Mutations in a minibinder designed against a bacterial GAF domain-containing protein

Target sequence: MDEKDPVANAANLCALLFDSLEDVNWIGIYFLKEGELVVGPFQGKPACVRIAMGAGVCGTAARRREPLRVSDVHEFDGHIACDPISRSELVVPLLCADQLVGVLDFDSPLPGRFSAADEDGAVAVARVYCEAIS

Starting binder, 75 residues: SLNINRNFTAALFIFQNYRRGLTEKAEEYFEMFKEGKFKEMAKSVEEEILDKVPEKVKEYFEKFKKKVEELEKEQ

Predicted complex (target, then binder):
Amino acid sequence: MDEKDPVANAANLCALLFDSLEDVNWIGIYFLKEGELVVGPFQGKPACVRIAMGAGVCGTAARRREPLRVSDVHEFDGHIACDPISRSELVVPLLCADQLVGVLDFDSPLPGRFSAADEDGAVAVARVYCEAIS
Amino acid sequence: SLNINRNFTAALFIFQNYRRGLTEKAEEYFEMFKEGKFKEMAKSVEEEILDKVPEKVKEYFEKFKKKVEELEKEQ
């Protein structure tokens, strides 16, 4: 029987993706807790601990309940610079049975790092996460 | 031995198929994942995509294959 714990699954997922993807400086999951995003398991340097709904790329993707792919974070209104070396970002919501449980966040030091194909892949990973913890 | 999580290694294979523009293959793997068909997925990965993925992904595949084999023996 496979592991179903949300934190354990998030930790291994982020570690595997970080080890497998080139040109990514941070991968992590923020869990939705009491109306805000709180940092969960991640790989990379220390990050913002709490992000308000609607704030930054993560908060915007969470509020919209949609993936958000930003080619240059310096051009994103309201960007929260948790790590100043990050230039592009991909965030996908974790929608488990239509419930927002958090977001999966990818940062890169390269502008334009994440393609539409990367976004599709990240959405599929989010679907796997939601199935794994159900 | 590494106690690798089959779910997230499977997710990695699905991700690789999307990155290669193989949307139909990726959805097939997602259906295999949902049905617990990890042995079938391992065979397909080895035969159809393994030579075209990054080296680190190949390393994770070997661990995945071993884990699938171990769980089959325990049944």
């Amino acid at each position: 029987m496979d592991e179903k714990d949300p934190v354990a699954n998030a930790a291994n997922l982020c570690a595997l993706l970080f080890d497998s993807l080139e040109d990514v400086n941070w991968i992590g999951i923020y869990f939705l807790k009491e109306g805000e995003l709180v940092v969960g398991p991640f790989q990379g340097k220390p990050a913002c601990v709490r992000i308000a709904m609607g704030a930054g790329v993560c908060g915007t993707a969470a509020r919209r309940r949609e993936p958000l792919r930003v080619s240059d974070v310096h051009e994103f209104d309201g960007h929260i610079a948790c790590d100043p070396i990050s230039r592009s970002e991909l965030v996908v919501p974790l929608l488990c049975a239509d419930q927002l449980v958090g977001v999966l966040d990818f940062d890169s030091p390269l502008p334009g790092r994440f393609s539409a194909a990367d976004e599709d892949g990240a959405v599929a990973v989010a679907r796997v996460y939601c199935e794994a913890i159900s | 031995s590494l106690n690798i999580n089959r779910n997230f290694t499977a997710a990695l294979f699905i991700f690789q198929n999307y990155r290669r523009g193989l949307t139909e293959k990726a959805e097939e793997y997602f259906e295999m994942f949902k049905e617990g068909k990890f042995k079938e997925m391992a065979k397909s990965v080895e035969e159809e995509i393994l030579d075209k993925v990054p080296e680190k992904v190949k390393e994770y595949f070997e661990k995945f294959k071993k884990k699938v084999e171990e769980l089959e023996k325990e049944q």

The site is mostly helical. One stretch of the target presents N9, L13, L16, D19 and S20, and another runs from D118 to A132, with small and hydrophobic residues among the charged D120, R127 and E131. The binder lays its first helix across both stretches, with the second and fourth helices on either side. All structures and outcomes here are model predictions, untested by experiment.

The first variant combines N7→H, F8→W and E27→M. Binder N7 rests on target A132, F8 lies against target N9 and L13, and E27 forms a salt bridge with target R127. Of the starting design and this variant, the better predicted binder is the starting design, by far. No reliable pose emerges. Crowding by tryptophan is possible, but the mutations cannot be separated.

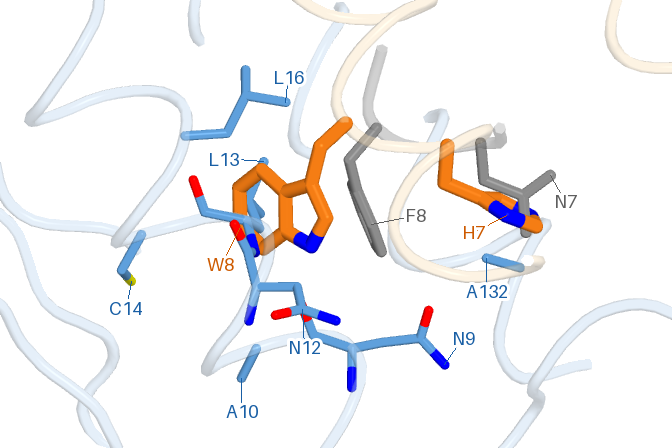
F8→W and N7→H overlaid on the starting pose near target N9, L13 and A132, with old side chains gray, new ones orange and target residues blue. The close-ups each come from a single predicted structure, whose polar contacts are dashed; only those that persist from model to model count as bonds in the text.

The binder is next changed by R19→S, F30→H and S44→A. R19 pairs with target D118 but sits near the like-charged R113, F30 covers target R127 and V128, and S44 is off the interface. A large impairment of binding is predicted. The pose shifts, no new side chain holds a contact, and the second helix loses its hold on target R127 and E131, which may explain the decline.

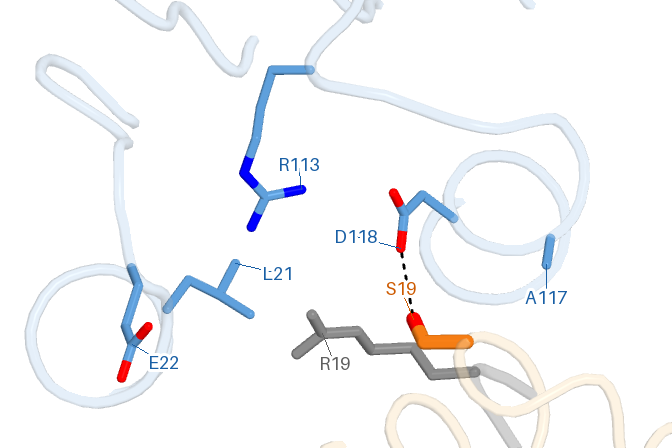
R19→S near target R113 and D118.

Another variant carries R19→A, F33→Y and K56→R. Alongside R19's pairing with target D118, F33 lies on target V128 and E131, and K56 bridges to target D19. Predicted affinity worsens. A19 scarcely reaches the target, while Y33 and R56 keep the old contacts and R56 adds a hydrogen bond to target D19's backbone. No single cause stands out.

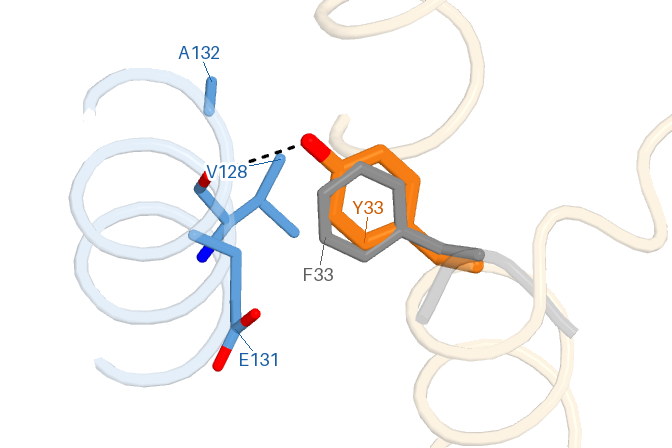
F33→Y beside target V128 and E131.

F8→N and K34→F replace the ring against target N9 and L13 and the lysine against target E131. The variant is the better predicted binder and becomes the running best. N8 hydrogen-bonds to target N9, including its backbone, and still touches L13, while F34 stays against E131. The salt bridges from binder R19 and E27 disappear. A small amide plausibly suits target N9, though F34 may share the credit.

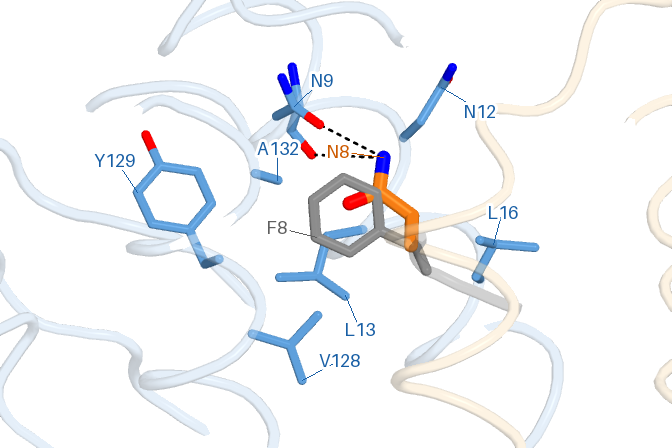
F8→N beside target N9 and L13.

F30→E alone changes a ring that now covers target A124, R127 and V128. The predicted result is enhanced binding, and E30 is carried forward. It keeps the A124 contact and forms a salt bridge with R127, while binder R6 and N7 gain backbone hydrogen bonds to target D2. An acid probably suits this positively charged spot better than a phenyl ring.

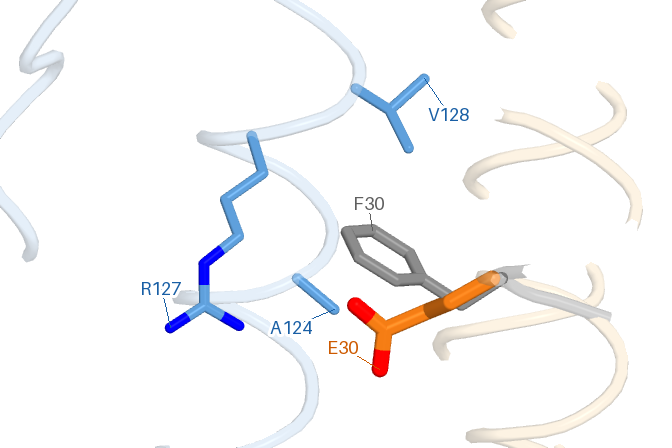
F30→E beside target A124, R127 and V128.

N7→Y, Y18→R and K56→H come next. N7 touches target D2 and A132, Y18 lies over target D120, G121 and A124, and K56 meets target D19. Modelled affinity falls. Y7 reaches target E131 but loses the D2 hydrogen bond, R18 gives up A124, and H56 stays on D19. Tyrosine at 18 may cover the shallow surface around G121 better.

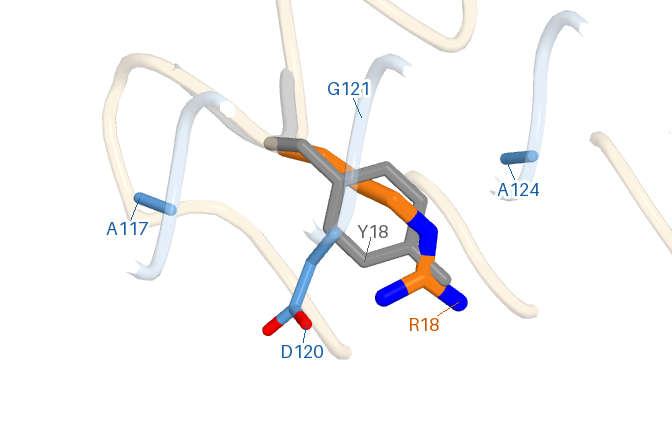
Y18→R near target D120, G121 and A124.

N7→Y returns with T9→M and Y18→N. Besides the N7 and Y18 contacts just described, T9 grazes target L16. The running best remains the better predicted binder. M9 settles on target L16, but Y7 again loses the D2 hydrogen bond and N18 misses A124. Both variants with Y7 also replace Y18, so either change could be responsible.

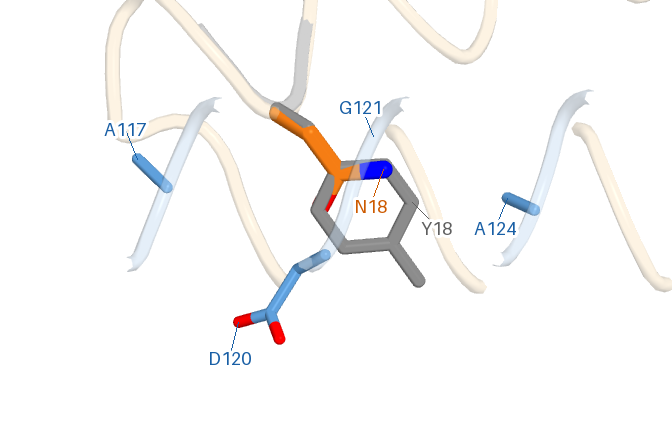
Y18→N near target D120, G121 and A124.

The single mutation F15→I alters a residue nestled among target L17, L21, G121, A122 and V125. No net effect on binding is predicted, and F15 stays. Isoleucine keeps L17, G121 and V125, suggesting that this hydrophobic patch does not need an aromatic ring.

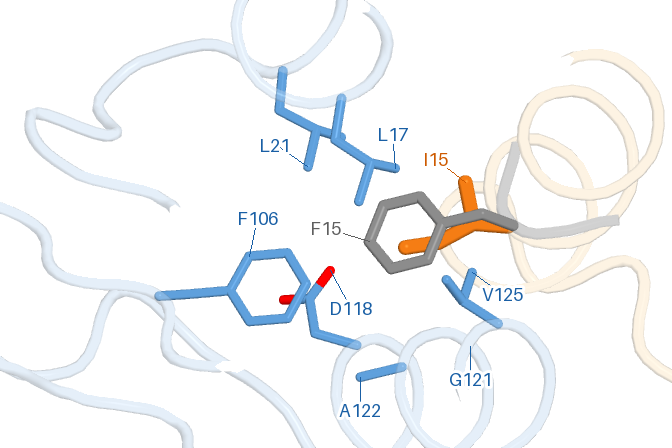
F15→I among target L17, L21, G121 and V125.

I14→L changes a residue in marginal contact with target A124 and V128. Computed affinity worsens. L14 leans onto A124, while binder E30 loses that contact and R6 and N7 lose their backbone hydrogen bonds to target D2. Leucine's different branching may disturb how the neighbouring residues sit.

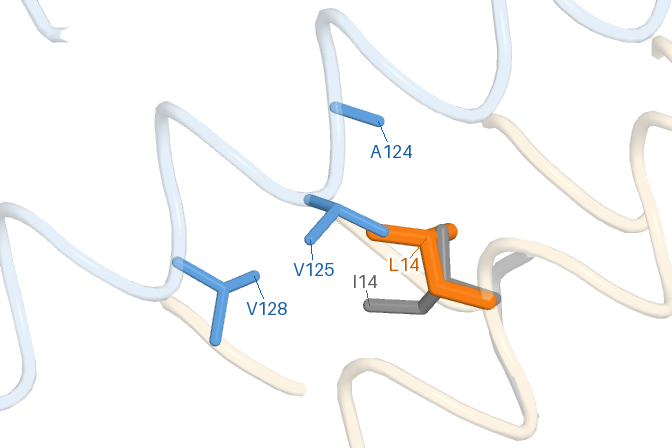
I14→L near target A124 and V128.

I14→L is then combined with Q16→P and E30→I. Binder Q16 skims target S20, and E30 holds the salt bridge to target R127. The running best is by far the better predicted binder, and the variant has no dependable pose. Proline likely disrupts the first helix, although I14→L is already unfavorable and E30's charge is also removed.

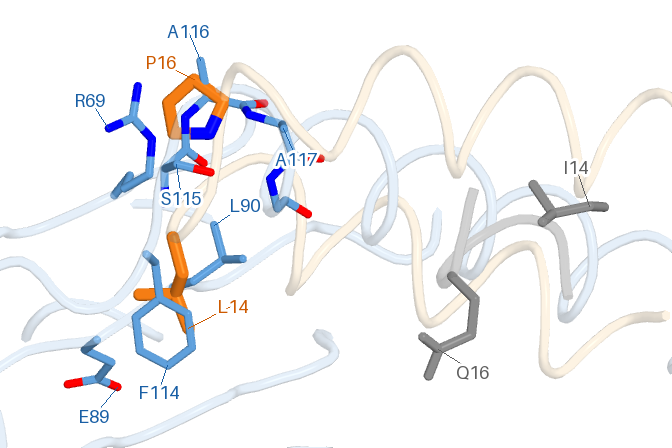
I14→L and Q16→P overlaid on the running best's pose, with target residues including F114, A117 and D118.

The binder is changed by L12→Q and F15→L. L12 lightly touches target L16, L17 and S20, next to F15's hydrophobic patch. Binding is predicted to suffer greatly, and no pose is placed with confidence. Since position 15 tolerates isoleucine, polar Q12 beside the target's leucines is a plausible cause, but L15 is not tested alone.

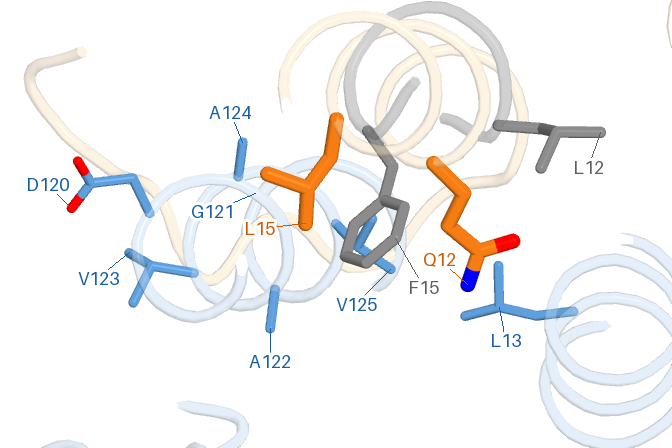
F15→L and L12→Q overlaid on the running best's pose near target L13, G121 and V125.

E30→Q, L71→T and E74→L alter the bridge to target R127, L71's contact with target M1 and D2, and E74's hydrogen bond to M1's backbone. Predicted affinity is about maintained, and the running best stands. Q30 and L74 only brush the target, and T71 loses contact. Neither the bridge nor these terminal contacts seem indispensable in this combination.

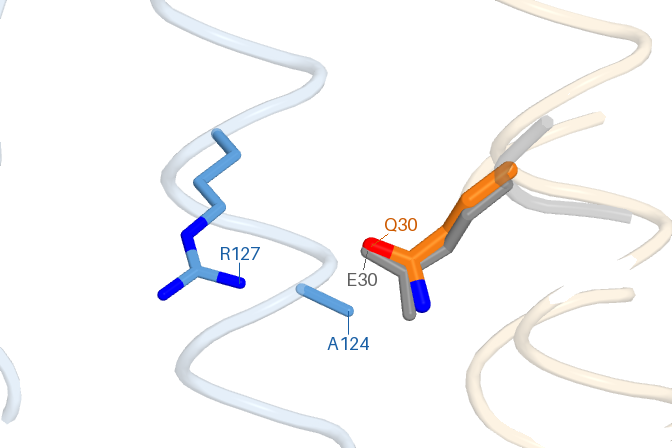
E30→Q beside target A124 and R127.

N3→G, A11→G and F33→L follow. Binder N3 grazes target N12, A11 sits on target V128, and F33 lies on target V128 and E131. Neither this variant nor the running best is clearly the better predicted binder, so nothing is adopted. G3 makes a backbone hydrogen bond to N12, G11's contact weakens, and L33 keeps both partners. Small gains and losses may cancel.

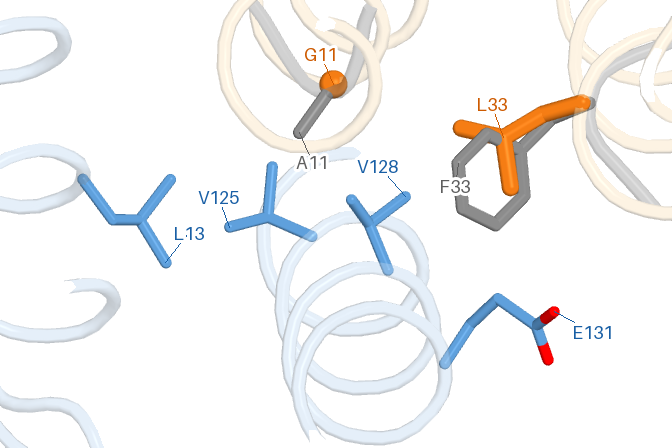
F33→L and A11→G near target V125, V128 and E131.

The next mutations are N8→A, L12→I and P54→R. N8 hydrogen-bonds to target N9, L12 lightly touches target L16, L17 and S20, and P54 has no stable target contact. A severe impairment is predicted. A8 touches target N12 and L13 without that hydrogen bond, I12 presses on L16 and L17, and R54 finds no partner. The lost bond may matter, as may replacing a loop proline.

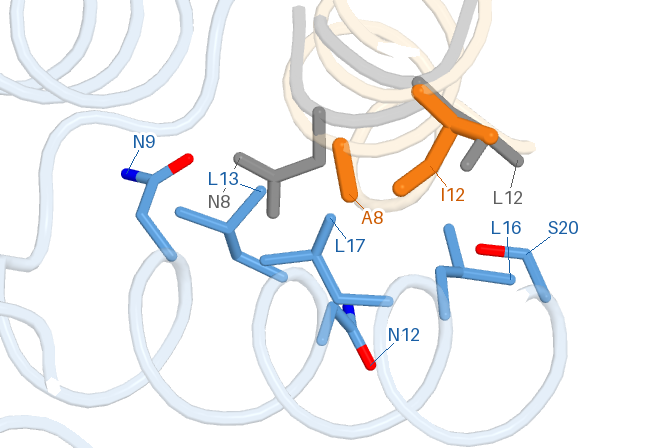
N8→A and L12→I near target N9, L13, L16 and L17.

N8→Y alone replaces the amide beside target N9 and L13. Modelled affinity declines. Y8 hydrogen-bonds to N9 and reaches target V128, but the bond to N9's backbone is lost, as are the backbone bonds from binder R6 and N7 to target D2. As with the earlier aromatic residues here, a ring appears to fit less well than asparagine.

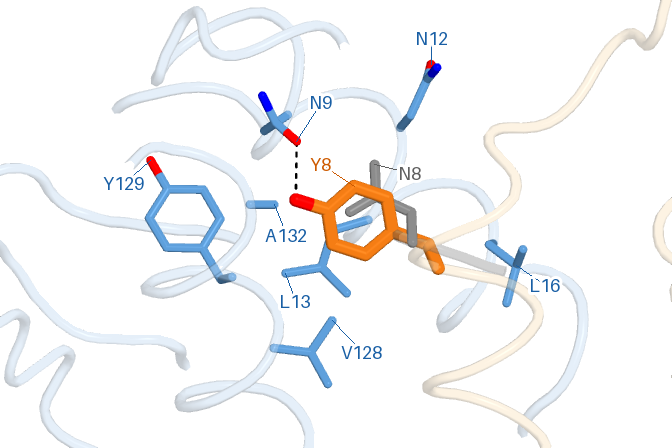
N8→Y near target N9, L13 and V128.

A11→F enlarges the small residue on target V128. The running best is the better predicted binder. F11 reaches target L13 and Y129, but binder N5, R6 and N7 lose hydrogen bonds to target N9 or D2. The ring probably pushes the start of the helix out of place.

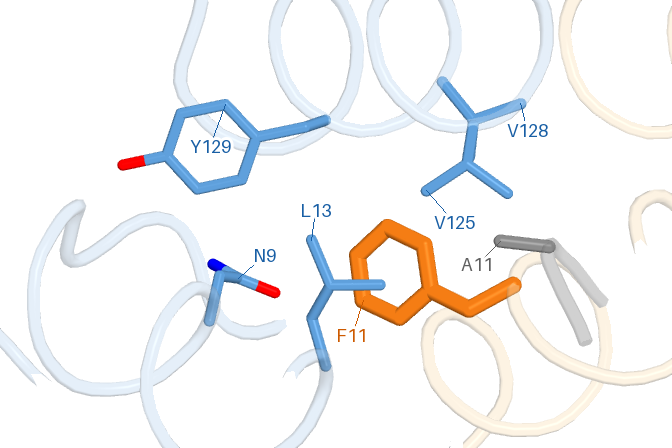
A11→F among target L13, V128 and Y129.

The binder is changed by T9→Y, F15→I and F33→Y. T9 grazes target L16, F15 occupies the patch around target G121 and V125, and F33 lies on target V128 and E131. Enhanced binding is predicted, and all three mutations are kept. Y9 rests on L16, I15 holds G121 and V125, and Y33 adds a hydrogen bond to E131. Because F15→I alone is neutral, the tyrosines are likelier contributors, though neither is isolated.

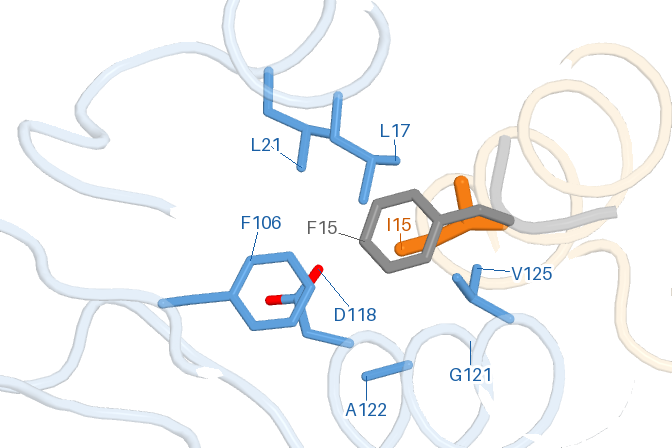
F15→I near target F106, G121 and V125.

Q16→L, R19→Q and Y33→L follow. Binder Q16 skims target S20 and L21, R19 touches target L21 near the positive R113, and Y33 hydrogen-bonds to target E131. Predicted affinity improves, and the variant becomes the running best. Binder L16 and Q19 make only light contact, L33 stays on V128 and E131 without the hydrogen bond, and binder N7 now bonds to target V128's backbone. Relief of repulsion with R113 may help, although earlier variants replacing R19 fare poorly alongside other mutations.

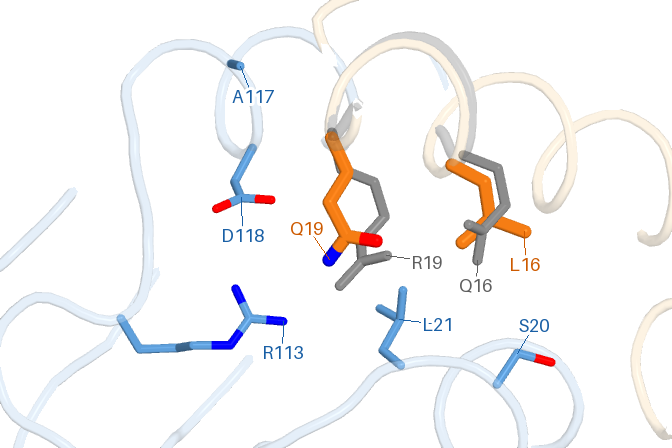
R19→Q and Q16→L near target S20, L21 and R113.

This last variant is the best overall, with a confidently modelled interface and far better predicted binding than the start. It carries F8→N, T9→Y, F15→I, Q16→L, R19→Q, F30→E, F33→L and K34→F.

Final binder: SLNINRNNYAALFIILNYQRGLTEKAEEYEEMLFEGKFKEMAKSVEEEILDKVPEKVKEYFEKFKKKVEELEKEQ

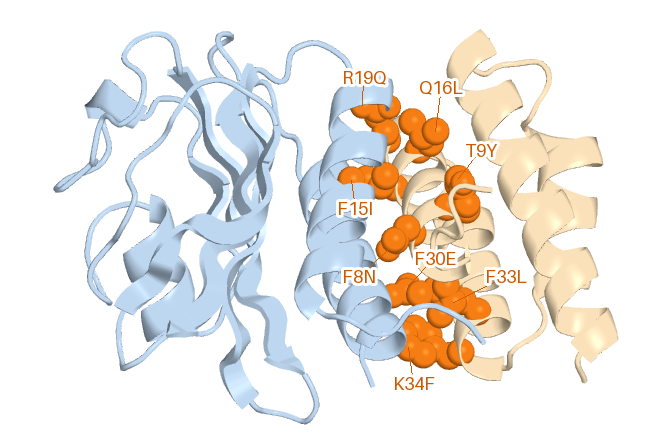
The final complex, with the target pale blue, the binder pale orange and side chains that differ from the start as orange spheres.

The predictions favor a closely fitted first helix, with a small hydrogen-bonding residue at binder position 8 for target N9, a small one at 11 against target V128, and phenylalanine or isoleucine at 15 over target G121 and V125. The best design also keeps L12, I14 and Y18, and places Y9 on target L16. On the second helix, the predictions favor glutamate over phenylalanine at 30, facing target R127, and accept hydrophobic residues at 33 and 34 near target E131. Binder K56 and Y60 hold target D19, and a neutral residue at 19 may suit the neighbourhood of target R113.

The clearest changes to avoid are tyrosine at binder position 8, phenylalanine at 11 and leucine at 14, each predicted to weaken binding on its own despite added contact. Proline in the first helix, a polar residue at 12 and replacement of Y18 also look unfavorable, though they appear only in combinations.